The target was the transcriptional coactivator p15 (PC4) C-terminal domain-containing protein from Eubacteriales.

Target sequence: MAQITKHRGDKETFVVQIQYRQNATWQGKVTWADKDETKSFRSALELIKLIDSALDESESTVSQND

Starting minibinder: SPPPRVFTLFMTIFDENGNVLARFRGTIEFDADGRAVIDAANIEDPNERLRIEADLRTGALRVEAPASHEPVFRALRAEAAQ

Folding the sequences together gives this model.
Amino acid sequence: MAQITKHRGDKETFVVQIQYRQNATWQGKVTWADKDETKSFRSALELIKLIDSALDESESTVSQND
Amino acid sequence: SPPPRVFTLFMTIFDENGNVLARFRGTIEFDADGRAVIDAANIEDPNERLRIEADLRTGALRVEAPASHEPVFRALRAEAAQ
Repeated sequence: MAQITKHRGDKETFVVQIQYRQNATWQGKVTWADKDETKSFRSALELIKLIDSALDESESTVSQND
Repeated sequence: SPPPRVFTLFMTIFDENGNVLARFRGTIEFDADGRAVIDAANIEDPNERLRIEADLRTGALRVEAPASHEPVFRALRAEAAQ
């Protein structure tokens, strides 16, 4: 297996697992590769919102108001 | 206006037994208007493409998905039709 050298793109990578479910909902898990954090989603929209939310928290946690 | 934010997305589709059915690789892009676009292709067949456009302000989805792996993409199309 080739060893992957970390770059800025690795910090910005999401790995999604889509698990088939009866009654046709898009369900699975999303992992933010750099943080090794995994969350579950129950729809495609929720998946996208989870990614958006994770990026917001990463970008804005440094500057904290009183 | 700020530049668009584009991130790498790897998507693995599983069957009921936990076996891999397909792998897609592509991007998710967020713009300043509250929209997001997933644009990905099957790693083993780049002509099989998946595009999901989301409006995060309204919750609206628009989907262009391959005919393959129907239970997964049928669910996605059904969500977008709501």

All structures and effects on binding were computed rather than measured, with each outcome reflecting how a structure prediction model judged the interface.

The first mutant, V72F in the binder's helix, was predicted to leave binding about the same. Valine had rested against target W26, and the larger phenylalanine kept that contact while reaching target I18 and Y20. Binder M11 lost touch with target W26, however, so the ring may simply have redistributed the hydrophobic packing. The starting design remained the template.

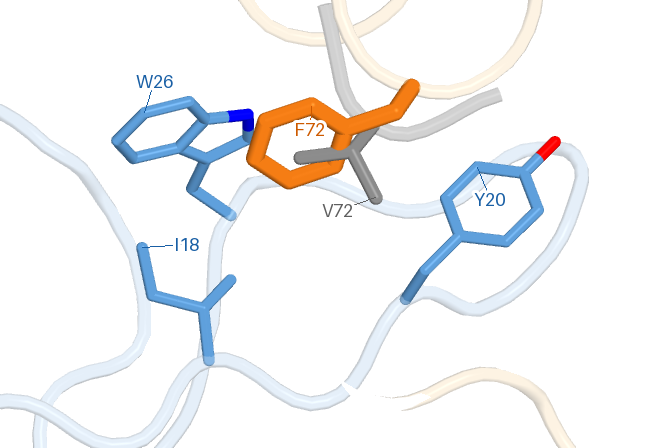
V72F beside target I18, Y20 and W26, with the old side chain in gray, the new one in orange and target residues in blue. Throughout, dashed lines are the polar contacts of just the one model drawn; the text counts only contacts that most of the models share.

R5I, in the binder's first strand, also made no appreciable difference to predicted binding. Arginine had formed a salt bridge with target D52, whereas isoleucine only grazed target R8 and L55. The bridge apparently contributed little, as often happens when water competes for the charged groups.

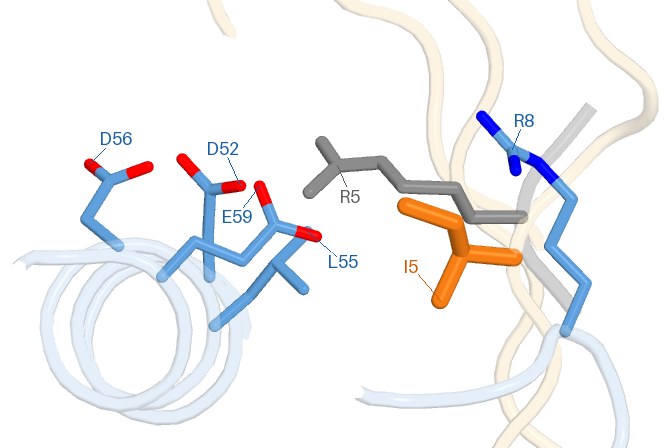
R5I with target R8, D52, L55, D56 and E59.

L9F+A75V+L76N was predicted to diminish binding. In the first strand, phenylalanine at position 9 kept target V16 but exchanged target F14 for I51. In the helix, valine at 75 gave up target A24 and T25 for a glancing contact with W26, and asparagine at 76 lay against target T25 where leucine had met W26. Poorer hydrophobic cover for that tryptophan was a plausible cause, although no substitution was tested alone.

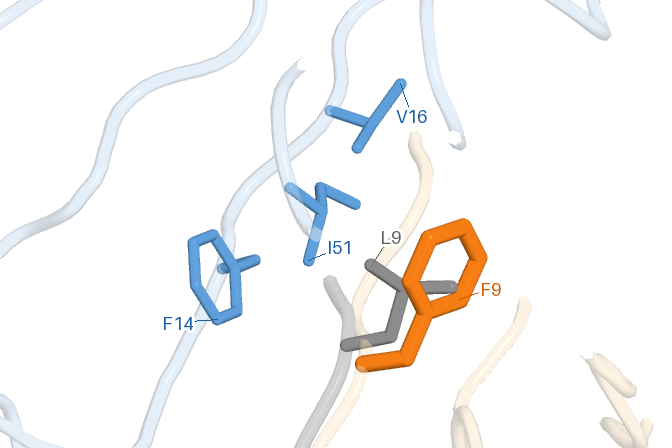
L9F with target F14, V16 and I51.

With T8W+P71I+E79L, predicted binding held about level. Tryptophan at strand position 8 preserved the backbone hydrogen bonds to target E12 and F14, and isoleucine at helix position 71 met target Y20 as proline had. Leucine at 79 settled against target T25, surrendering the glutamate's hydrogen bonds to the backbone of target A44 and L45. Either those bonds were dispensable here or something compensated, perhaps the new contact between binder L76 and target A44.

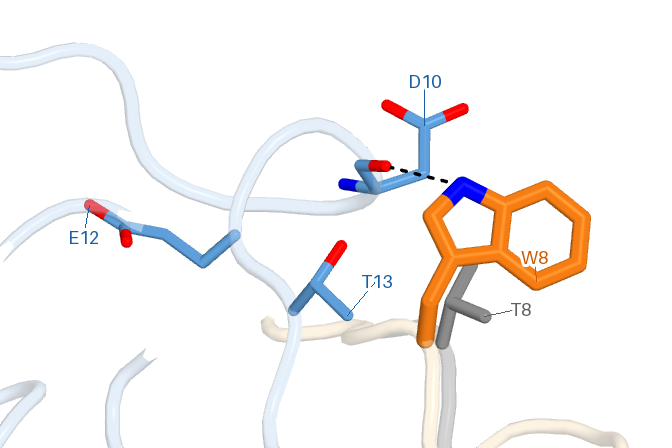
T8W with target D10, E12 and T13.

The R5K mutant was computed to bind about as well as the template. Lysine retained the positive charge but neither reproduced the salt bridge to target D52 nor found another stable partner, again suggesting that the interface did not depend on that bridge.

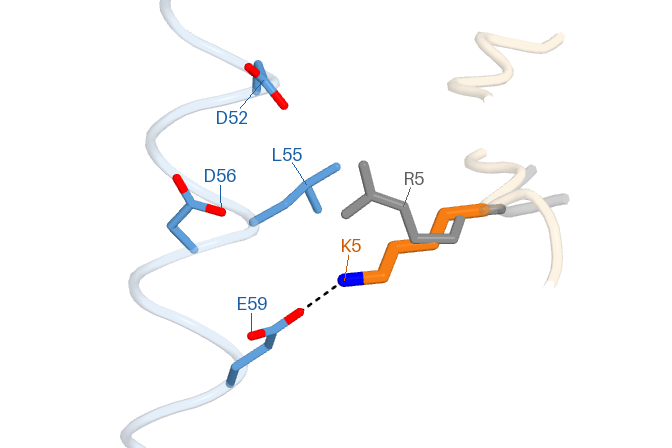
R5K with target D52, L55, D56 and E59.

L61S, in the binder's fifth strand, had essentially no predicted effect on binding. The small, polar serine lost the leucine's contact with target L45, while new backbone hydrogen bonds appeared elsewhere, including one from binder F14 to target Y20. The leucine's contribution may have been minor, or offset by these adjustments.

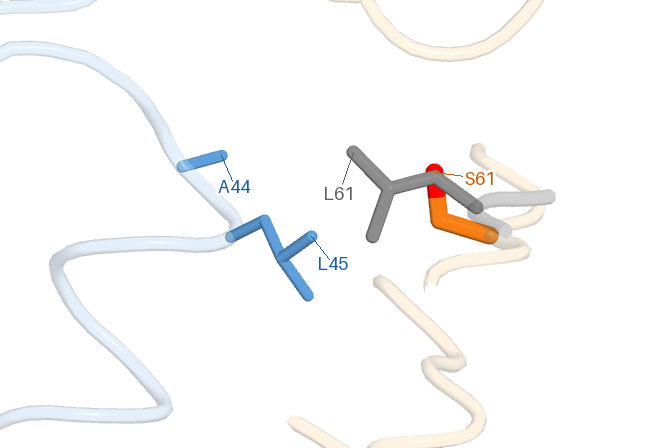
L61S with target A44 and L45.

M11L, in the first strand, was predicted to boost binding and became the new template. Methionine had lain against target V16 and W26; leucine engaged V16 and I18, both on the target strand with which the binder paired. Farther along, binder F14 gained a backbone hydrogen bond with target Y20, and binder E16 reached target R21 and the backbone of Q22. The branched, less flexible leucine probably seated the paired strands more snugly.

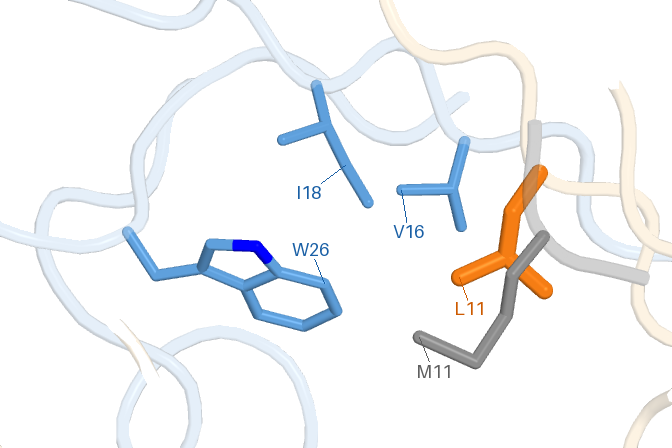
M11L with target V16, I18 and W26.

On this template, V72A left predicted binding much as it was. Alanine gave up the valine's packing against target Y20 and W26 but made a backbone hydrogen bond to W26, and binder L11 and F73 now touched that tryptophan. With both a larger and a smaller side chain tolerated, this helix position seemed to have adaptable neighbours.

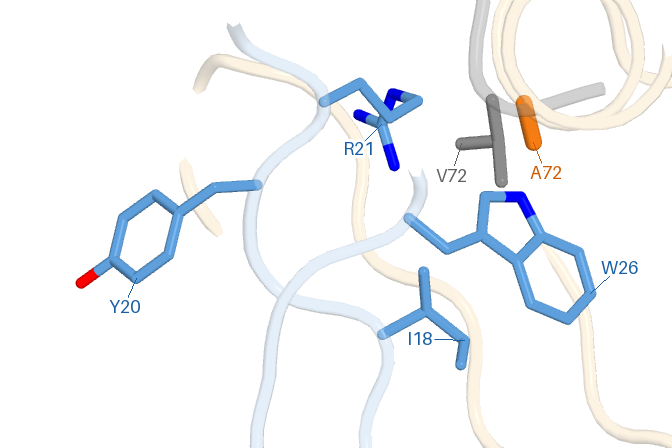
V72A with target I18, Y20, R21 and W26.

For F10N+D15N+E79M, the prediction was diminished binding. Asparagine at strand position 10 maintained the backbone pairing with target F14 and V16 but lost the ring's contact with target T13. In the following loop, position 15 lost its backbone hydrogen bond to target Q19. Methionine at 79 lay against target T25, without the glutamate's hydrogen bonds to target S43, A44 and L45. Any of these losses could have mattered, though a similar one at 79 had been tolerated earlier.

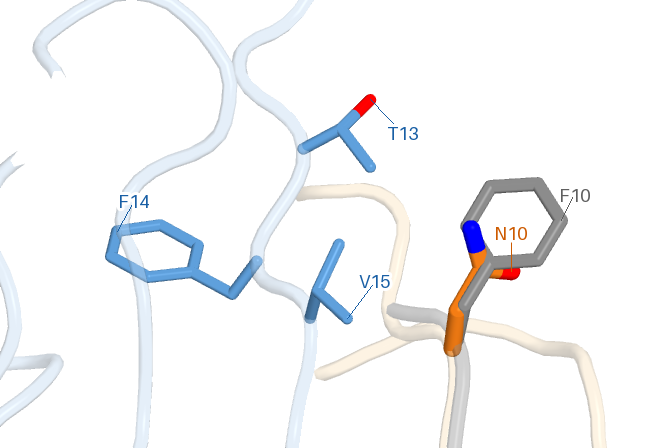
F10N with target T13, F14 and V15.

R5Y came out neutral for predicted binding. In this template the arginine formed salt bridges with target D52 and E59 and leaned on target L55; tyrosine retained only the L55 contact. Nearby, binder F7 picked up target G9. Once more, the charge at position 5 appeared expendable.

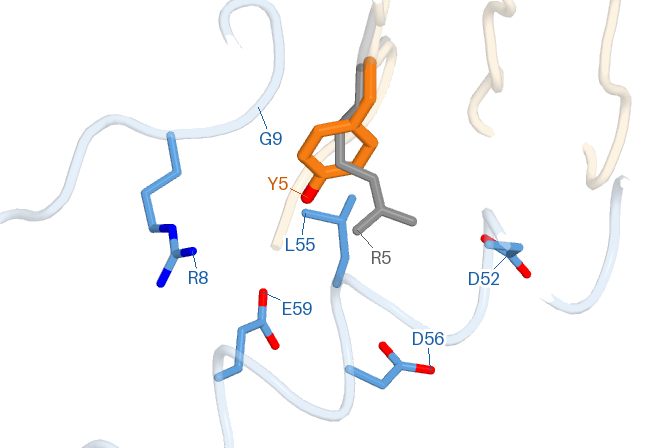
R5Y with target R8, G9, D52, L55, D56 and E59.

A67K, in a binder loop, was predicted neither to boost nor to diminish binding. Neither alanine nor lysine made a persistent contact with the target, so the added charge presumably had no partner within reach.

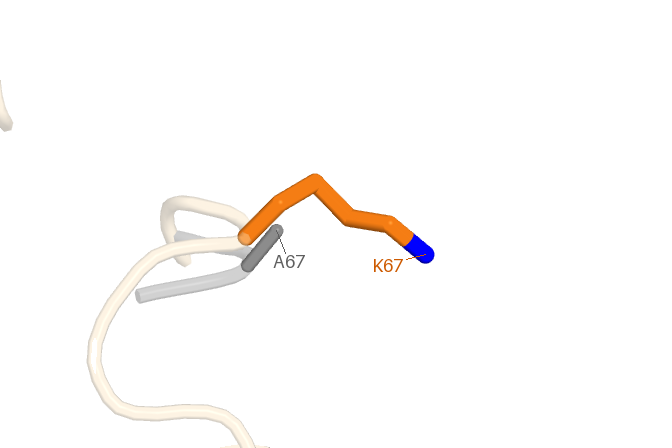
A67K, with no target residue close enough to be drawn.

R5Y+F7Y+P71R was predicted to boost binding, and all three substitutions joined M11L in the template. Tyrosine at 5 left the arginine's acidic partners and lay against target R8. Tyrosine at 7, also in the first strand, preserved the phenylalanine's contacts with target E12, F14 and L55 and added packing and a hydrogen bond at the backbone of target G9. Arginine at 71 lost the proline's contact with target Y20 and only brushed R21. A better hold on the target loop around G9 was a reasonable explanation. Since R5Y alone had been neutral, the gain seemed to need at least one of the other substitutions, but their shares could not be separated.

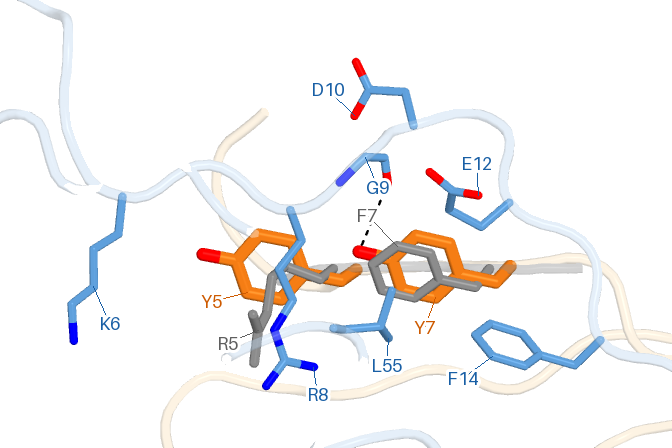
F7Y and R5Y with target R8, G9, E12, F14 and L55.

Predicted binding was essentially unchanged by L61M. Methionine sat against target L45 just as leucine had, and the other contacts stayed put. Taken with the serine result, this suggested a permissive position.

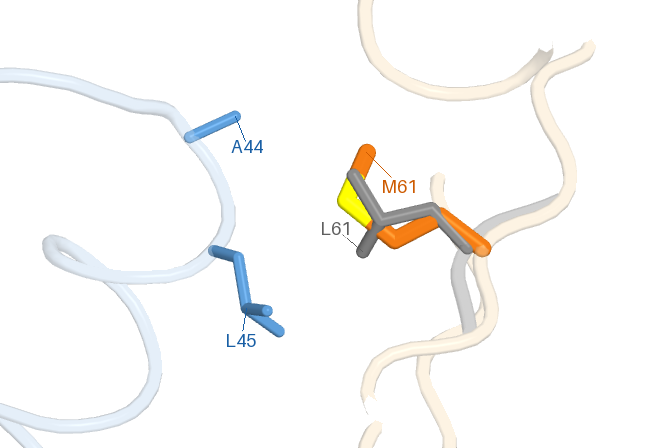
L61M with target A44 and L45.

E79P, in the binder's helix, was predicted to diminish binding. Glutamate had nestled against target T25, S43 and A44 and hydrogen-bonded to the backbone of A44 and L45, at the start of a target helix, where free amide groups suit a carboxylate. Proline made no lasting target contact, and binder Y7 also lost its hydrogen bond to target G9. Because a mutant with leucine at 79 had been tolerated, the penalty may have come from losing contact altogether, or from proline disturbing the binder's helix, rather than from the missing carboxylate alone.

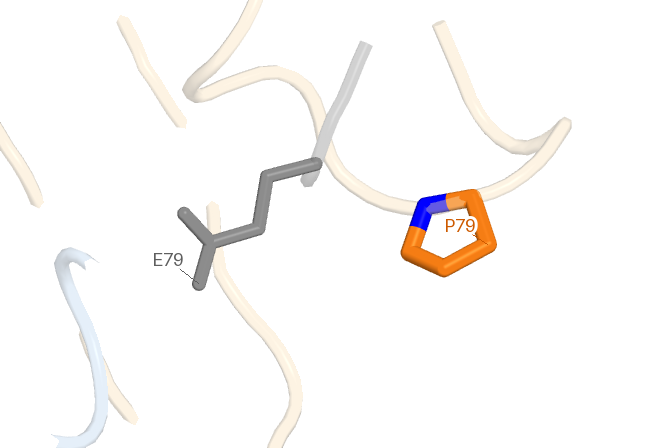
E79P, with the old binder laid onto the new pose and no target residue close enough to be drawn.

I13P, in the first strand, boosted predicted binding and was carried into the template. Isoleucine had packed against target I18, which proline scarcely reached. Contacts instead gathered on target Y20: binder F14 regained its backbone hydrogen bond there, and binder E16 and R71 closed against it. Proline usually disrupts strands, but here the flanking residues did the pairing with the target, so it may have fixed a useful backbone shape. The bond to Y20 had also appeared in mutants that gained nothing, so the contacts did not fully explain the result.

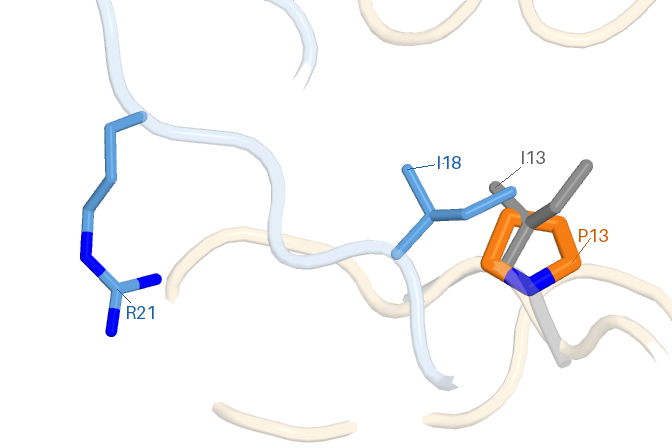
I13P with target I18 and R21.

Y5L+F30L+E79D was predicted to diminish binding severely. Leucine at 5 lost the tyrosine's contacts with target R8 and G9. In the second strand, leucine at 30 kept target D52 and gained L55 but no longer covered I48 and I51 on the target helix. Aspartate at 79, a methylene shorter than glutamate, bonded to the backbone of target W26 instead of A44 and L45. Disturbing several regions at once probably explained the large drop, which could not be assigned to any single substitution.

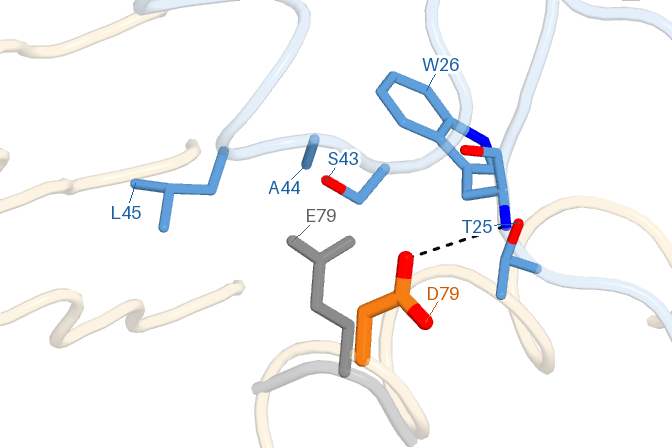
E79D with target T25, W26, S43, A44 and L45.

The best design overall was R5Y+F7Y+M11L+I13P+P71R. Its interface was modelled with confidence, and it was predicted to bind far better than the starting minibinder.

Final sequence: SPPPYVYTLFLTPFDENGNVLARFRGTIEFDADGRAVIDAANIEDPNERLRIEADLRTGALRVEAPASHERVFRALRAEAAQ

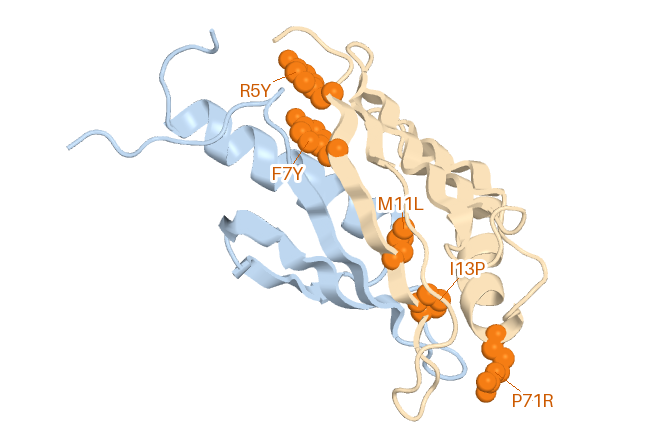
The final complex, with the target in pale blue, the binder in pale orange and side chains that differ from the start as orange spheres.

The predictions favored a binder whose first strand paired with the target's, using the backbone of binder T8, F10, T12 and F14 along target E12 to Y20. On that binder strand, leucine at 11 against target V16 and I18, and proline at 13, were each supported by a single substitution. Tyrosines at 5 and 7, offering rings and a hydrogen bond around target R8 and G9, were favored as a set with arginine at 71.

Beside the strand, the favored design covered target I48 and I51 with hydrophobic side chains, including binder I28 and the aromatic F30, and surrounded target W26 with binder I52, A75 and L76. Glutamate at binder position 79 capped the target helix at A44 and L45 and was the safest choice there, although not indispensable in every setting.

The clearest thing to avoid was proline at binder position 79. Evidence from combined substitutions also cautioned against polar replacements for binder F10 or L76 and against shortening F30 or E79. Single substitutions at binder positions 61, 67 and 72 made little difference to predicted binding, and the salt bridge from position 5 did not need preserving.